Target: 1-(5-phosphoribosyl)-5-[(5-phosphoribosylamino)methylideneamino] imidazole-4-carboxamide isomerase from Acidobacteriota

Target sequence: MQLIPSLDLRGGRVVRLRHGDPDRMTTYDLEPEAWLEGLVRAGAQRIHLVDLDGAFGEPRQPLFRRIPRRWPEVRFQLGGGLRTRGAVEDALAEGFDAVVGTLAVERPAELAALPPGRVVLALDLKVGRLCVRGWQSLADCADAEVFEALRSLGFDQALVTDVGRDGTLEGPGLEAIRRVAREGFQVQASGGLRDLADLQGLASEPGVTGAIVGRALLEGRLDLSDPGLRPFLGGV

Starting binder sequence: SSLARALRSIDRIFDAARSHGSDGLIRAFVEFMEMLAELRREARRRSGGGLTPRDEREFREIRREFFRQFNALGQQIRREARR

Folding the sequences together gives this model.
């Protein structure tokens, strides 16, 4: 299992949204590229970036073009505002793996023929159910068809967020993680990670291949220099 | 039978889709989801609200056939994109 540092960016600043709510935003006094350099030096091999400007319909900040070029040895995955096939292709062309949420859930066949190893499906669950819009009459069956369509297209990487825990330090939502793992996905767990014990617990979960850590790193509750984190920072 | 009609509809969906690459695959999925929703509504009307075990077996067969053809077309598109 791999520790995946997370960085949310808005207006060129490092931020954190509680429960995805833009009215509940914390801004950190951190220079983004300096922080990223520190993560790379500490051994991070995959880093999760969220473009909140793109998510809110604004142009992506220029610093994103520099990031994959500056650290080509690191896999950067990018989410936020990837609502069309073209936007996904643009992120791939810029050197990112694409983190695709609403588009994947509402229109999974739009992802046809994209390279599966470069797409991460953002699957947001509420009360153990996939959030599906546009297929109103058969919610449970819509979940199954969406999962099967995505797998049939070759995609097997999923970022699973428990929406009630995102941007908090309340611990991971194992029910959502286990649900998606049972559907045959390799899971990057996101939301509420606090400490080394949470990481160790996730490492023992079948099908969990990564853990997304944002707030705990930003606020110093986890430190990548801790020897206990080394197995998660470039281990085989 | 309704199963036979659904299976013929799947064949028509993919006959139309095969010449249109990724756009055909997108349309096929949308048409399937609409067809499946309608079939479920009809089954519920017949039974007075619930799906019978026979209906559920038929829906599994319908899904299996759709995704067999969906996967085959998806693989063909990926192979052609690599050329």
């Amino acid at each position: 299992m791999q520790l995946i540092p997370s960085l949310d960016l808005r207006g060129g600043r490092v931020v954190r949204l509680r429960h995805g709510d833009p009215d509940r935003m914390t801004t950190y006094d951190l220079e983004p590229e300096a922080w990223l350099e520190g993560l790379v030096r500490a051994g991070a091999q995959r880093i999760h970036l969220v473009d909140l400007d793109g998510a809110f319909g604004e142009p992506r900040q220029p610093l994103f073009r520099r990031i994959p070029r500056r650290w080509p040895e690191v896999r950067f995955q990018l989410g936020g505002g990837l609502r069309t096939r073209g936007a996904v292709e643009d992120a791939l062309a810029e050197g990112f793996d694409a983190v695709v949420g609403t588009l994947a859930v509402e229109r999974p066949a739009e992802l046809a023929a994209l390279p599966p190893g470069r797409v991460v499906l953002a699957l947001d669950l509420k009360v153990g159910r996939l959030c599906v819009r546009g297929w109103q009459s058969l919610a449970d069956c819509a979940d199954a068809e969406v999962f099967e369509a995505l797998r049939s297209l070759g995609f097997d990487q999923a970022l699973v967020t428990d929406v009630g825990r995102d941007g908090t330090l309340e611990g991971p939502g194992l029910e959502a993680i286990r649900r998606v793992a049972r559907e045959g996905f390799q899971v990057q767990a996101s939301g509420g990670l606090r400490d080394l014990a949470d990481l160790q617990g996730l490492a023992s979960e079948p099908g969990v291949t990564g853990a997304i850590v944002g707030r705990a790193l930003l606020e110093g509750r986890l430190d990548l220099s801790d020897p206990g984190l080394r197995p998660f920072l470039g281990g085989v | 039978s309704s199963l036979a009609r659904a299976l013929r509809s799947i064949d028509r969906i993919f006959d139309a889709a095969r010449s249109h690459g990724s756009d055909g695959l997108i349309r096929a999925f949308v048409e399937f989801m609409e067809m499946l929703a309608e079939l479920r509504r009809e089954a519920r009307r017949r039974s007075g609200g619930g799906l019978t075990p026979r209906d559920e077996r038929e829906f599994r067969e319908i899904r299996r056939e759709f995704f067999r053809q969906f996967n085959a077309l998806g693989q063909q598109i990926r192979r052609e994109a690599r050329r």

However plausible they look, the structures and binding effects below are predictions, not measurements.

## Mutant 1: F29->V

Binder F29, on helix 2, rests against target P108 and A149. Can valine take its place?

Result: Predicted affinity is lower, and the starting design remains the incumbent. The mutant has no reliable pose, but valine is probably too short to cover this nonpolar patch.

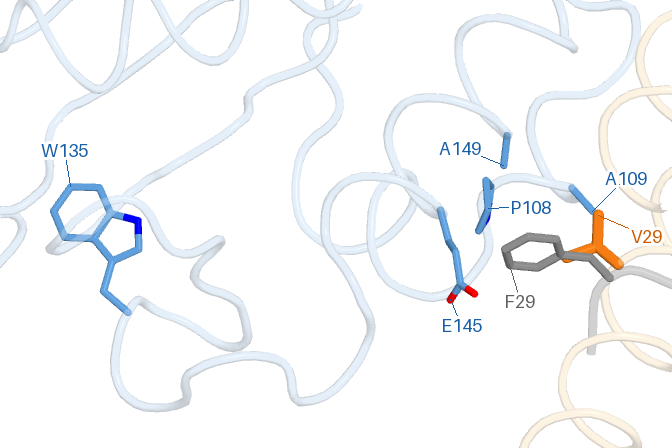
F29->V near target P108, A109 and A149, with the old side chain gray, the new one orange and target residues blue. The close-ups each come from a single predicted structure, whose polar contacts are dashed; some don't hold up in repeat predictions, and the text doesn't count them.

## Mutant 2: R44->E

Binder R44, on helix 2, makes no lasting contact with the target. What does reversing its charge do?

Result: Computed binding is about the same, so R44 stays. The mutant cannot be placed confidently, leaving the glutamate's contacts unknown.

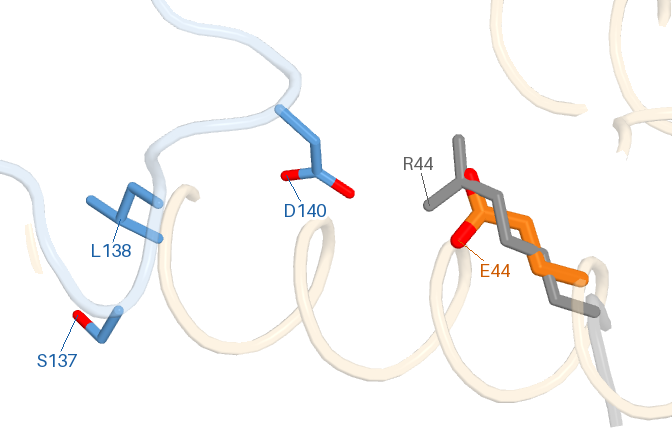
R44->E near target S137, L138 and D140.

## Mutant 3: F67->L

Binder F67, on helix 3, lies across target E145, E148 and A149. How does leucine compare?

Result: The calculation disfavors it, and F67 stays. No dependable pose emerges, though leucine may cover less of the target helix than the flat ring does.

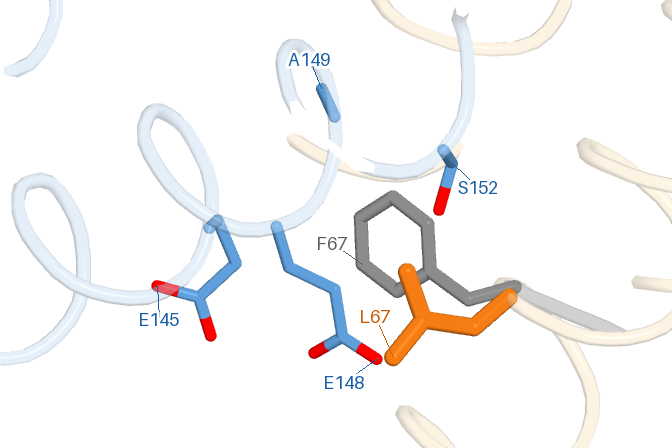
F67->L laid onto the incumbent's pose, with target E145, E148, A149 and S152.

## Mutant 4: R63->M

Binder R63, on helix 3, leans against target E145 and forms a salt bridge with it. Can uncharged methionine serve here?

Result: The mutant is predicted to bind worse, so R63 is retained. Its pose is uncertain, but losing the charge that pairs with E145 is the likely cost.

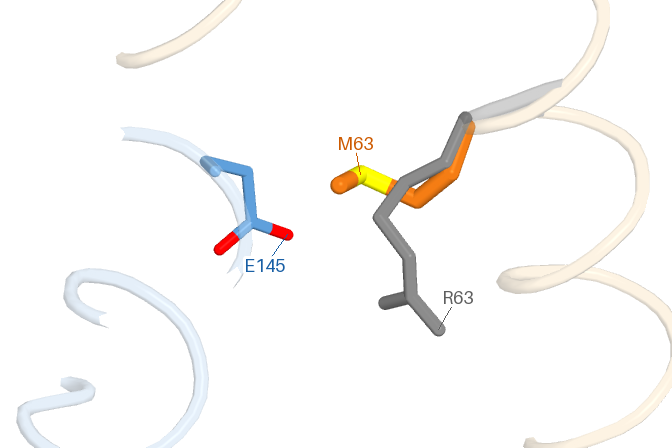
R63->M laid onto the incumbent's pose, with target E145.

## Mutant 5: N71->K

Binder N71, on helix 3, only grazes target S152. What happens with lysine?

Result: Predicted affinity is much higher, and this mutant becomes the incumbent. K71 settles against S152. It forms no salt bridge with the target, so the gain may come from the reach of its longer side chain.

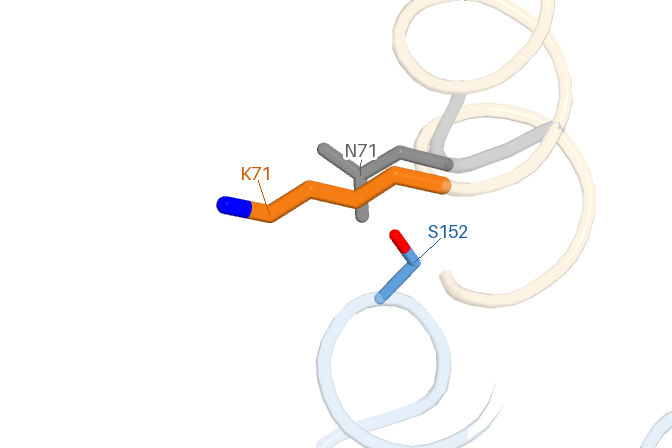
N71->K beside target S152.

## Mutant 6: K71->T

Binder K71 now rests on target S152. How does threonine fare there?

Result: Computed binding goes down, and K71 stays. Threonine makes a hydrogen bond to S152, which apparently does not repay the loss of lysine's packing. Its branching near the backbone may also suit the helix less well.

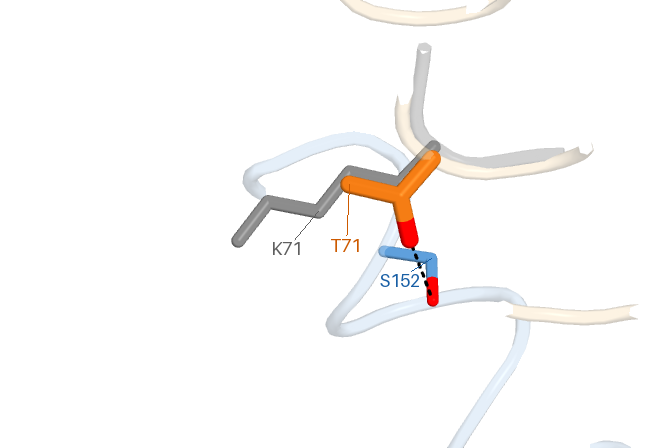
K71->T beside target S152.

## Mutant 7: I77->W

Binder I77, on helix 3, just brushes target A113. What does a large ring do here?

Result: The substitution is strongly disfavored by the calculation and is dropped. W77 meets target A112, and binder F29 gains contact with target E145. These added contacts do not explain the loss, though the bulky ring may alter how the binder sits.

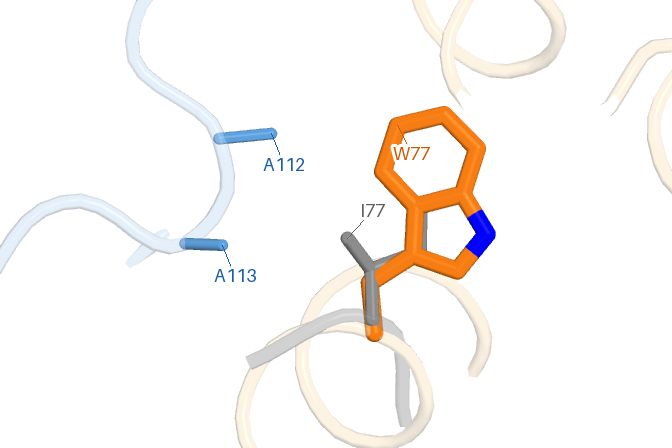
I77->W near target A112 and A113.

## Mutant 8: F67->R

Binder F67 touches target A149 and two acidic residues, E145 and E148. Does a positive side chain suit this spot?

Result: Predicted affinity is far lower, and F67 is kept. The mutant lacks a trustworthy pose. Despite the nearby charges, this position probably needs to cover A149 and the nonpolar stems of the glutamates.

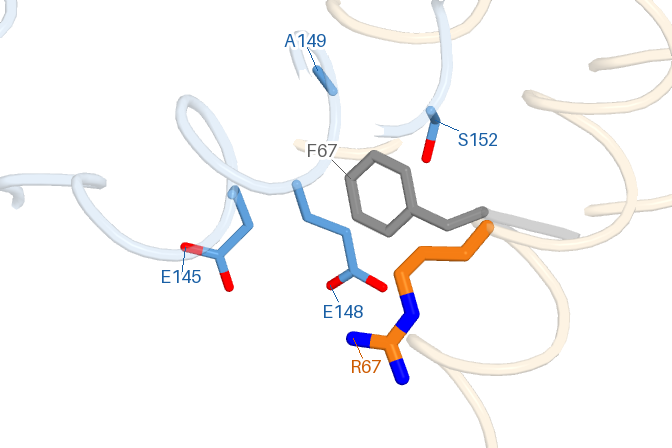
F67->R laid onto the incumbent's pose, with target E145, E148, A149 and S152.

## Mutant 9: F67->L with K71 present

Binder F67 still spans target E145, E148 and A149. How does leucine fare now that the binder carries K71?

Result: Computed binding goes down sharply, leaving the incumbent in place. The pose is again unresolved, and K71 does not appear to make up for the missing ring.

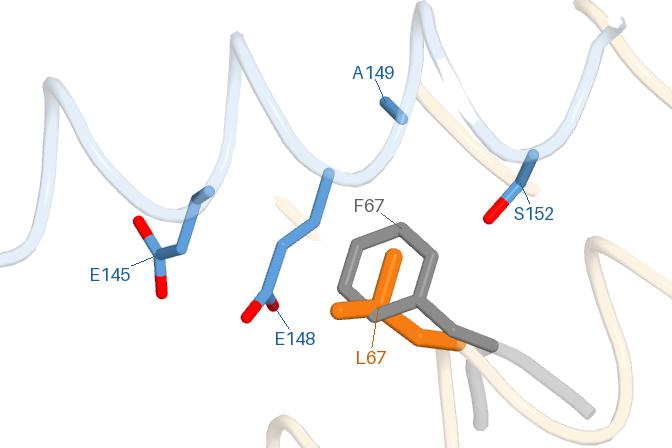
F67->L near target E145, E148, A149 and S152.

## Mutant 10: R78->V

Binder R78, on helix 3, contacts target A113 and P116 and hydrogen-bonds to the backbone of target L153. What follows from putting valine here?

Result: This mutant is predicted to bind worse and is set aside. V78 keeps only the A113 contact. One possible reason is that valine, branched next to the backbone, is a poor helix former.

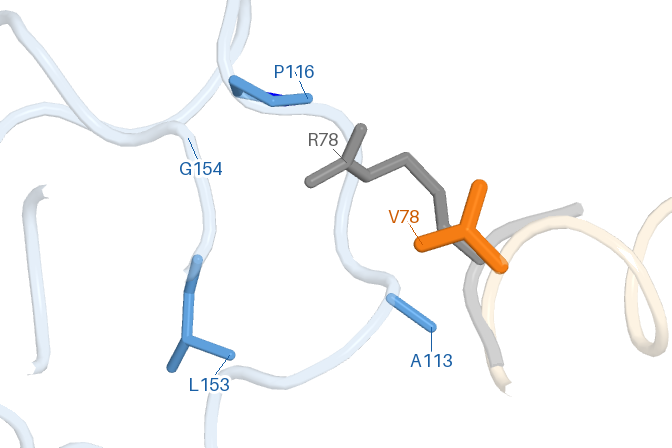
R78->V near target A113, P116, L153 and G154.

## Mutant 11: F29->L

The ring of binder F29 covers target P108 and A149. Can leucine, which is larger than valine, do the same job?

Result: Predicted affinity is much lower, so F29 stays. Although the binding geometry is uncertain, the two substitutions together suggest that this patch needs an aromatic ring's size and shape as well as hydrophobicity.

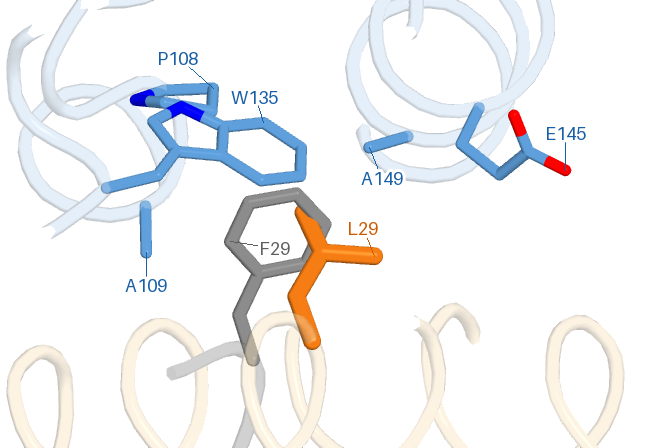
F29->L near target P108, A109 and A149.

## Mutant 12: R78->A

Binder R78 reaches target A113, P116 and the L153 backbone. What if it is trimmed to alanine?

Result: Computed binding goes up, and the new incumbent carries N71->K + R78->A. Like valine, alanine touches only A113, so contacts do not explain the difference between them. Alanine's small size and strong preference for helices may outweigh the lost arginine contacts.

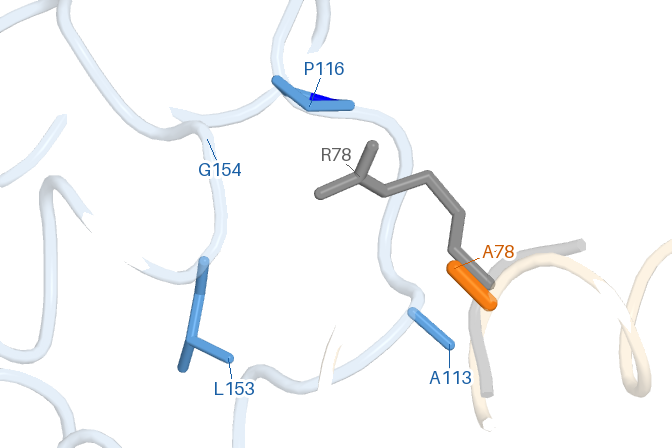
R78->A near target A113, P116, L153 and G154.

## Mutant 13: M33->G

Binder M33, on helix 2, nestles against target W135 and E145. What does removing its side chain do?

Result: The mutant is predicted to bind far worse, and M33 is retained. G33 hardly reaches W135, while binder F29 picks up target E145 and V146. Glycine probably leaves a gap and makes the helix more flexible.

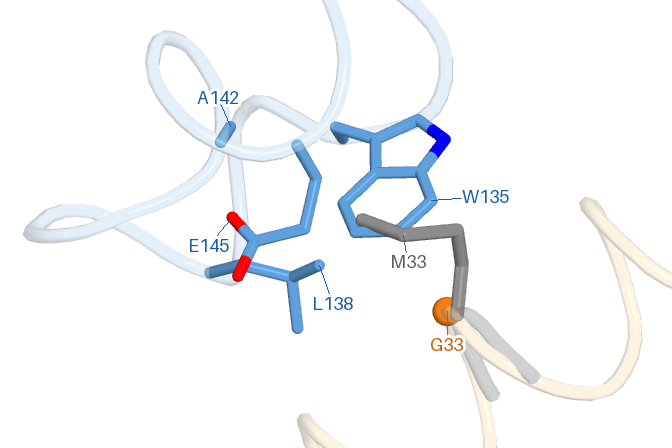
M33->G near target W135, L138, A142 and E145.

## Mutant 14: I77->Y

Binder I77 has only a glancing contact with target A113. How does tyrosine compare?

Result: It is disfavored by the calculation, so I77 stays. Y77 also only skims A113. Binder F29 gains target E145, while binder L25 loses target A109. As with tryptophan, a ring here may shift the binder's seating.

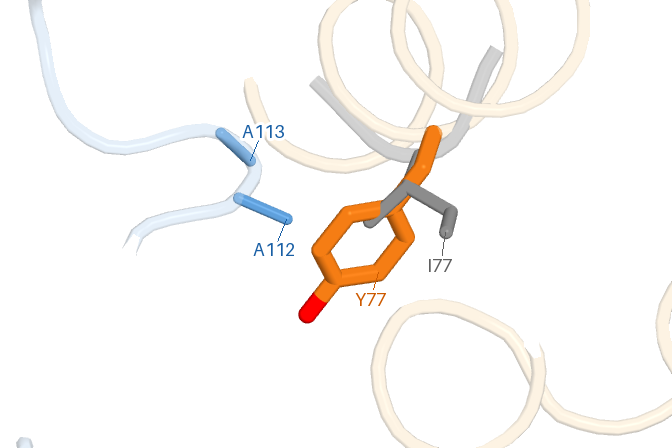
I77->Y near target A112 and A113.

## Mutant 15: F29->Y

Binder F29 sits against target P108 and A149. What does adding a hydroxyl to its ring do?

Result: Predicted affinity is higher, and Y29 joins K71 and A78 in the incumbent. Y29 keeps both contacts, while binder M33 loses its contact with target W135. Keeping the ring probably preserves the fit, but the contacts do not explain the gain.

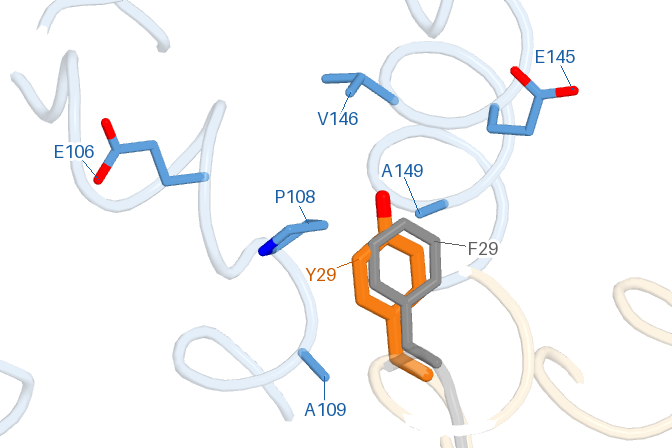
F29->Y near target E106, P108, A109, E145, V146 and A149.

## Mutant 16: V30->D

Binder V30, on helix 2, has no consistent partner on the target. Does a negative charge here matter?

Result: Computed binding is essentially unchanged, and the incumbent keeps V30. D30 finds no steady partner either, which probably explains the tolerance.

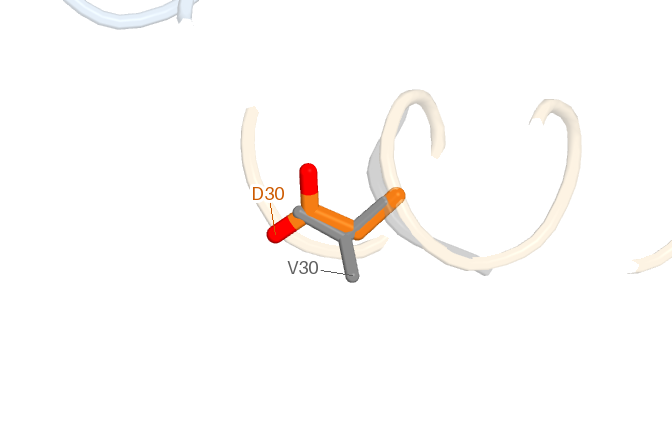
V30->D, with no target residue close enough to be drawn.

## What this target wants from a binder

The best design overall carries F29->Y + N71->K + R78->A and is predicted to bind far better than the start.

Final binder sequence: SSLARALRSIDRIFDAARSHGSDGLIRAYVEFMEMLAELRREARRRSGGGLTPRDEREFREIRREFFRQFKALGQQIAREARR

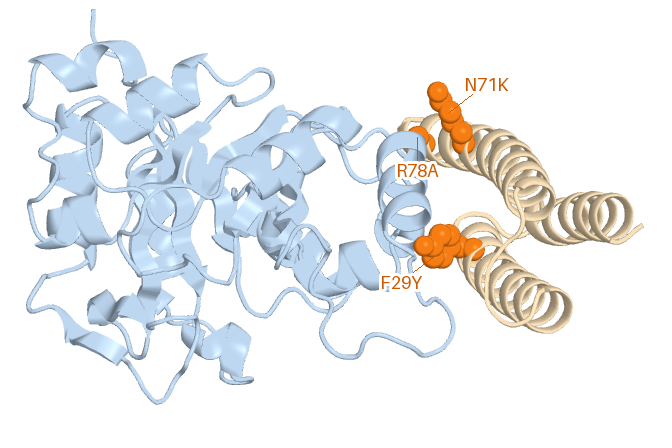
The final complex, with the target pale blue, the binder pale orange and the side chains that differ from the start as orange spheres.

The predictions favor an aromatic core on binder helices 2 and 3. Position 29 needs a ring against target P108 and A149, with tyrosine preferred, and position 67 does best with phenylalanine across target E145, E148 and A149. Binder F70 covers target A109, A149, S152 and L153, while binder L25 and I26 also meet A109, though these three positions are untested.

Target E145 is a second focus. Binder M33 and L36 lie against it, and binder R40 and R63 form salt bridges with it. The mutants support keeping a substantial side chain at 33 and a positive charge at 63. Binder R44 pairs with target D140 in the final model, although reversing its charge in the starting design makes little difference.

Further along helix 3, the predictions favor a long lysine at 71 against target S152 and a small alanine at 78 against target A113. They disfavor valine or leucine at binder position 29, glycine at 33, methionine at 63, leucine or arginine at 67, threonine at 71, large rings at 77 and valine at 78.